# A Two-Helix Minibinder on a Cyclic Nucleotide-Binding Domain

The surface covered by this binder joined a patch of strands and loops to a helical face, where hydrophobic side chains lay among charged ones. It belonged to the target, a cyclic nucleotide-binding domain-containing protein from Actinomycetota.

Target sequence: MKRYSADCGGIDMTHEAFLGRVPIFEHCTPDEIESIVRVAQEHSYSAGQLIVTQGTPGQAFYLILSGRVGIERDGSVLGAFGPGDFFGEMSLLDNAPRSATIRAIDDTSCLMLSSWDFRGLLERTPSIAIKLLEVLSRRLRVADERMAR

Starting binder, 64 residues: SSKEVEKEYYKEEFSKAVPLLKSVLEGRKKEREERGEEEETEEDRELREKLEKFISLLEEFVKQ

The binder's first helix ran from the target's strands near R73, past the loops bearing M90 and S99, to the helical rim at E123. Its second helix lay along target residues P126 to M147.

Every structure and effect described here came from computational prediction, not measurement. Each mutant was made from the template, the best design so far, and compared with it.

## The strands, loops and adjoining helical face

Making V5A, E13M and G27E in the starting binder lowered predicted binding. Binder V5 had rested against target R73, D74 and S76, while G27 only grazed target E123. Binder E13 had sat near the like-charged target E89, but also hydrogen-bonded to S99. Methionine removed that polar group and alanine offered less packing surface, either of which may have mattered. The mutant could not be placed reliably, so its new contacts were unknown.

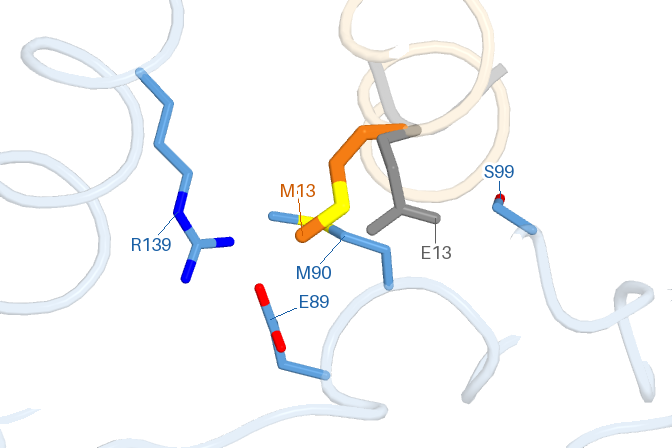
E13M laid onto the template's pose near target E89, M90 and S99, with the old side chain gray, the new one orange and target residues blue. In every panel, a dashed line is a polar contact in that particular model; the text follows the consensus of the predictions, so the two can differ.

Next to the template, the Y10L, K16A and F54L mutant was predicted to bind worse, and its position was uncertain. Binder K16 had hydrogen-bonded to target S91, S99 and the backbone of P97, which an alanine side chain cannot do. Binder Y10 had touched target A143, and F54 had covered target L133, L136, S137 and L140. Smaller leucines may have filled these sites less completely.

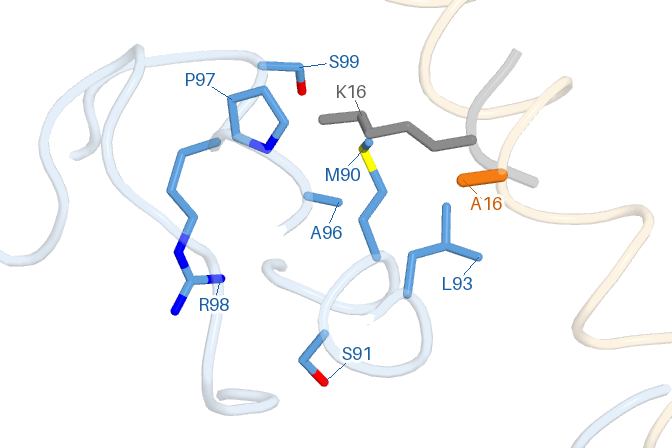
K16A beside target M90, S91, P97 and S99.

With E12T and L47F, the modelled interaction was disfavoured. Binder E12 had formed a salt bridge with target R73, and L47 had fitted against target P126 and A129. No dependable pose emerged, but threonine lacked the charge for the bridge, and phenylalanine may have crowded the leucine's site.

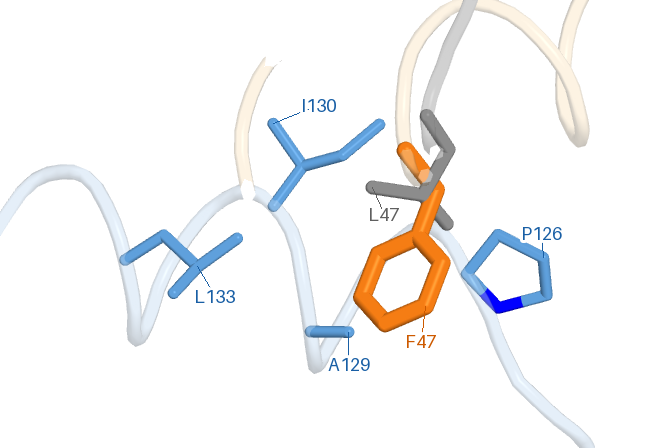
L47F beside target P126, A129, I130 and L133.

When E6A and E12D were introduced, predicted binding declined. Both binder glutamates had made salt bridges, E6 to target R146 and E12 to target R73. Alanine removed one charge, and aspartate held the other on a shorter side chain. Weaker pairing was plausible, though the mutant's placement was too uncertain to show it.

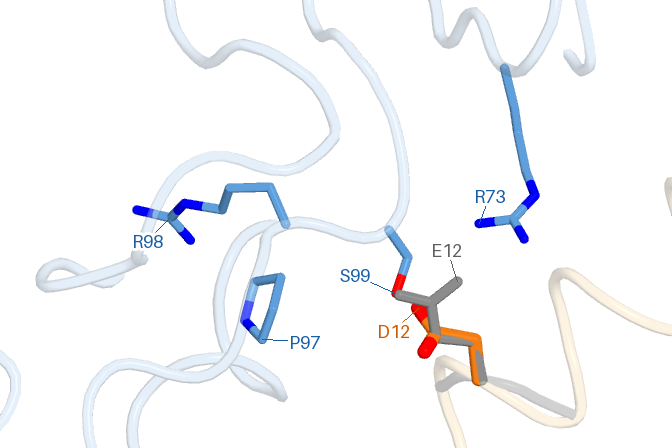
E12D laid onto the template's pose near target R73 and S99.

E6D with E12N probably impaired binding, according to a prediction that left the pose unresolved. Here the acid facing target R146 was shortened, and the one facing target R73 became a neutral amide. Alongside the previous mutant, this suggested that reach as well as charge could matter, without isolating either.

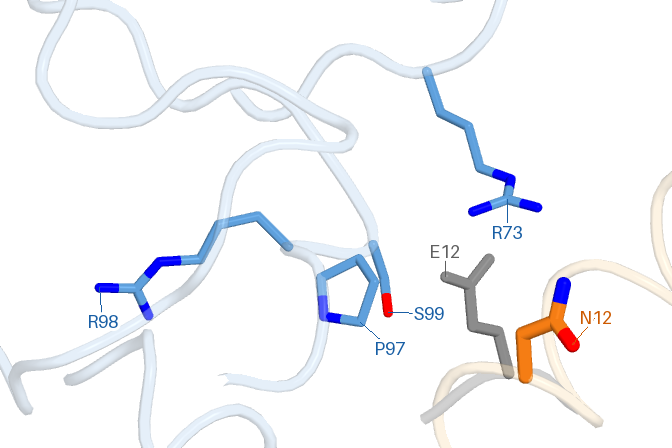
E12N laid onto the template's pose near target R73, P97 and S99.

## The helical face and its flanks

The complex with the Y10A and F14E mutant was computed to hold less tightly than the template's. Binder Y10 had lain against target A143, and F14 against target R139 and L140. Glutamate might in principle have paired with R139, but no reliable pose supported this. Losing both rings and placing a charge beside a leucine probably cost hydrophobic packing.

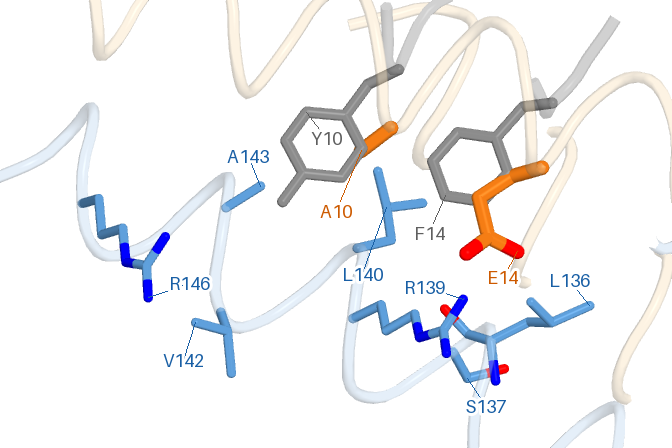
Y10A and F14E beside target R139, L140 and A143.

Making V5D, R28V and E31Q sent predicted binding down and left the binder's placement in doubt. Aspartate put an acid where binder V5 had touched target D74. Binder R28 had hydrogen-bonded to the backbone of target E123, a bond unavailable to a valine side chain. Neutralising binder E31 should have eased repulsion from E123, but any benefit was apparently outweighed.

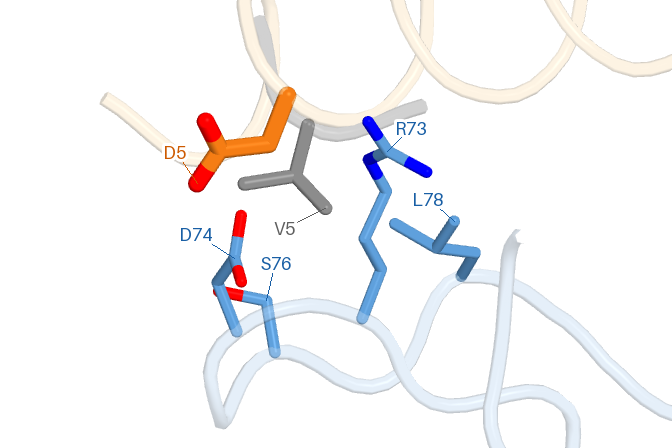
V5D beside target R73, D74, S76 and L78.

Compared with the template, the K11N, L20K and L21S mutant was expected to bind worse. Binder L20 had leaned on target R119, where lysine would have brought like charges together. Binder K11 had only brushed target M147, as had L21 target L133 and L136. Losing the leucines might also have loosened the binder's own fold, but no trustworthy pose distinguished these explanations.

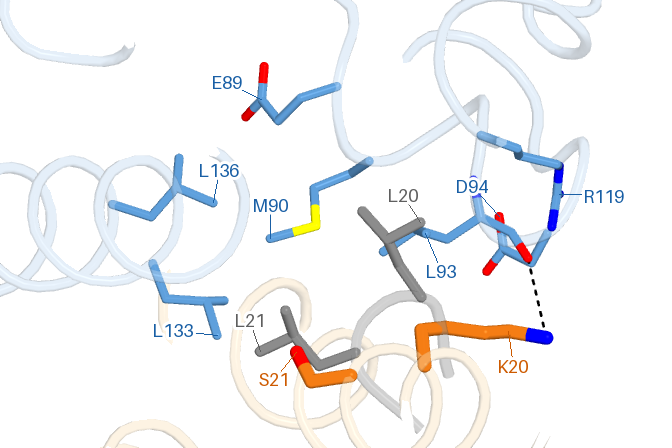
L20K and L21S near target M90, R119, L133 and L136.

Under Y10R and G27S, the predicted interaction was disfavoured, with no settled arrangement of the partners. Arginine replaced the binder ring on target A143, between target R139 and R146, and may have been repelled there. Binder G27 had scarcely met target E123, so its contacts said little about serine's effect.

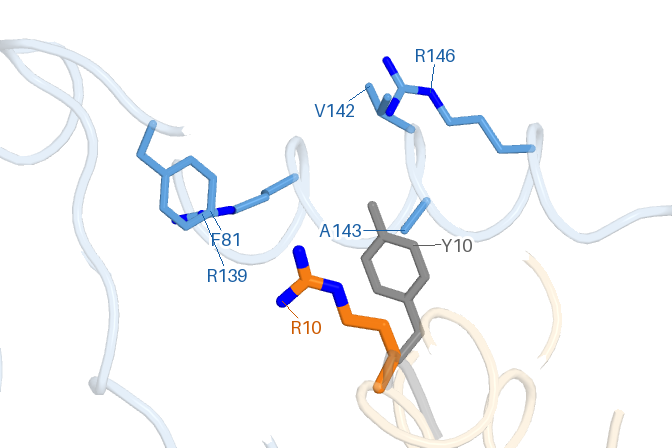
Y10R among target R139, A143 and R146.

When E6Q, E12N and V24F entered the template, computed binding declined. The amides could not preserve the salt bridges to target R146 and R73. Binder V24 had nestled against target L122 and E123, where phenylalanine may have been too large, although the pose was too uncertain to establish a clash.

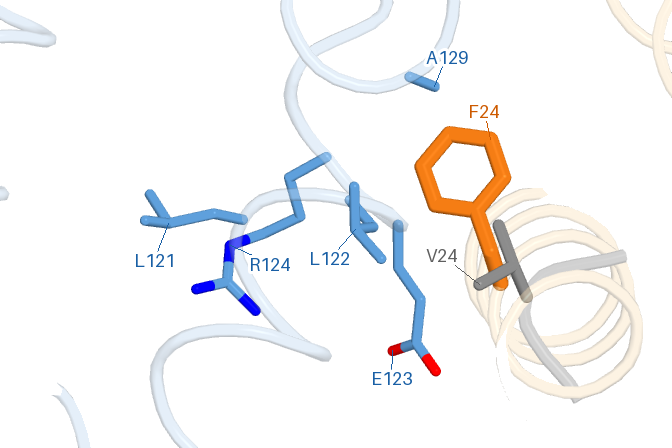
V24F laid onto the template's pose near target L122 and E123.

V5D with V24K probably weakened binding, as modelled. Both replacements put charges where binder valines had supplied compact packing, against target R73, D74 and S76 at one end and L122 and E123 at the other. Salt bridges to R73 or E123 were conceivable, but the mutant had no credible pose in which to find them. The starting design remained the template.

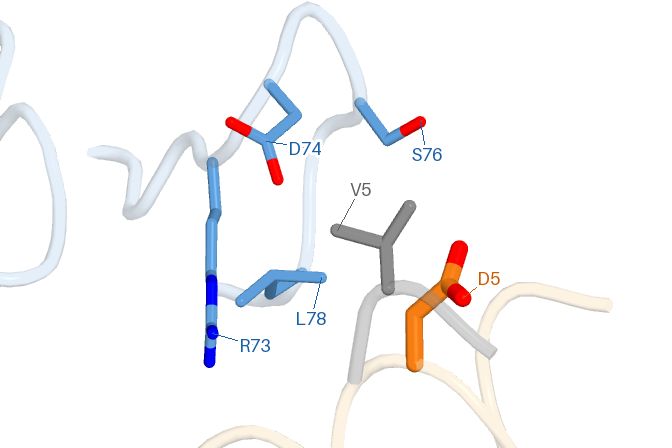
V5D facing target R73, D74 and S76.

## The two ends of the first helix

The S2N and R28N mutant was predicted to bind far more tightly than the template. Binder S2 had hardly reached target S76, whereas N2 hydrogen-bonded to it. Binder N28 kept the hydrogen bond to the backbone of target E123, though not arginine's packing against that residue.

Elsewhere, binder L21 gained contact with target L133, and binder E43 with target P126. Less favourably, binder V24 lost target E123, and binder E8 approached the like-charged target D74. The added bond and a subtly different fit may have explained the gain, but neither replacement was tested alone. Both were carried forward.

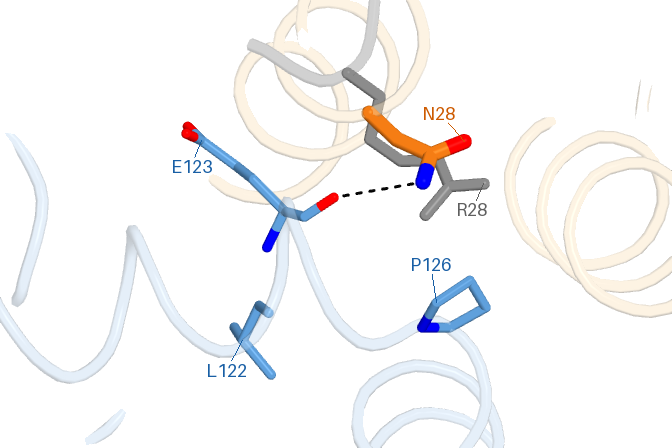
R28N beside target L122, E123 and P126.

Making V5I, K30R and E31R in this template raised predicted binding. Binder I5 kept valine's contacts with target R73, D74 and S76, while position 30 made no consistent target contact before or after. Binder R31 turned a like-charge encounter with target E123 into a salt bridge, the most visible explanation, though not an isolated one.

Binder E6, F14 and K16 also gained contacts with target M147, L136 and E89, respectively. Binder E8 no longer sat close to target D74, while binder A17 and P19 lost their packing on target M90 and L93. This mutant became the template.

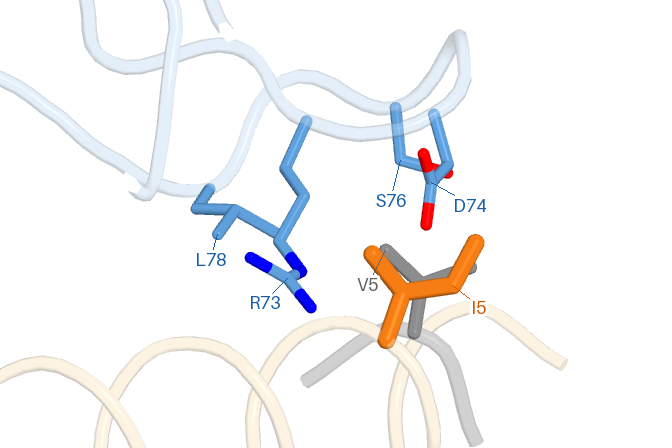
V5I against target R73, D74, S76 and L78.

## The first helix between the strands and the helical face

Next to the template, the E8Y and Y10D mutant was predicted to bind far worse. Binder E8 had only skimmed target R73, and Y10 had rested on target A143; neither new residue held a steady contact. The binder shifted, gaining contacts such as its Y9 on target M90, but losing the hydrogen bonds from N2 to target S76 and from K3 to the backbone of target R149. The ring at position 10 may have helped seat the helix.

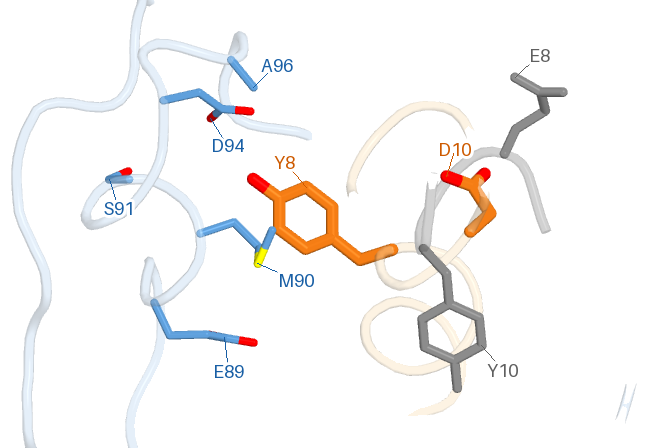
E8Y and Y10D, with the old binder laid onto the new pose, near target E89, M90 and D94.

With I5R and E6I, the computed interaction was disfavoured. Binder R5 hydrogen-bonded to target S76 but gave up isoleucine's packing on R73 and D74. Binder I6 touched target L78 in place of the salt bridge to R146. Binder N2 also lost its bond to target S76, and binder K16 its bridge to target E89. The new contacts apparently did not repay these losses.

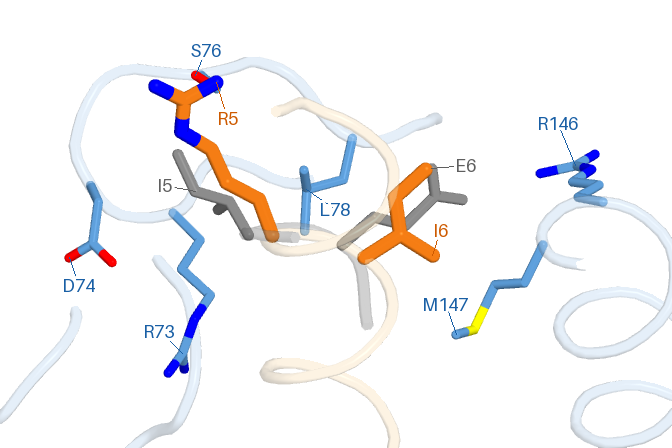
I5R and E6I near target R73, S76, L78 and R146.

The complex with the E8N, E13F and L21Y mutant was expected to hold far less tightly than the template's, and no reliable pose was found. Binder E8 had made little contact, but E13 had hydrogen-bonded to target S99, and L21 had pressed against target L133. Phenylalanine, like methionine earlier, could not replace glutamate's polar group, and tyrosine may have been too bulky or polar for the leucine's place.

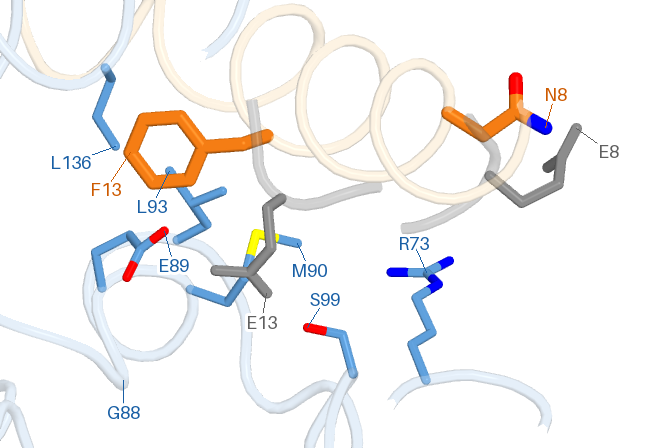
E8N and E13F near target R73, E89, M90 and S99.

## The whole interface

The best design carried S2N, V5I, R28N, K30R and E31R. It was predicted to bind far better than the start, with a confidently modelled interface.

Final sequence: SNKEIEKEYYKEEFSKAVPLLKSVLEGNKRRREERGEEEETEEDRELREKLEKFISLLEEFVKQ

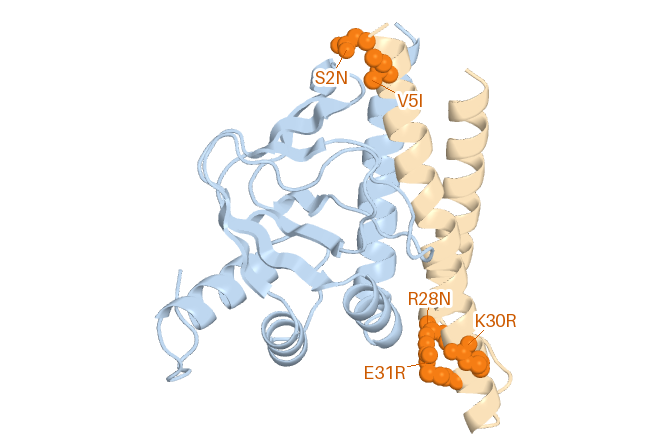
The final complex, with the target pale blue, the binder pale orange and side chains that differ from the start as orange spheres.

The predictions favoured a hydrophobic centre, with binder Y10, F14, F54 and F61 and nearby leucines covering the target helix from L133 to M147. Binder I5 and Y9 packed around the target's R73 strand, and binder L20 and V24 against target L122.

Around this centre, they favoured complementary charges: binder E6 and E12 opposite target R146 and R73, and binder K16, R31 and K50 opposite target E89, E123 and E134. Hydrogen-bonding side chains suited binder position 2, facing target S76, and position 13, facing target S99 despite the nearby E89.

Because replacements always came in groups, lessons about single positions remained inferences. Taken together, the predictions argued against shortening or neutralising the binder's bridging glutamates, removing its central aromatic rings, making position 13 hydrophobic, putting charges at positions 5, 20 or 24, and introducing large rings at positions 21, 24 or 47.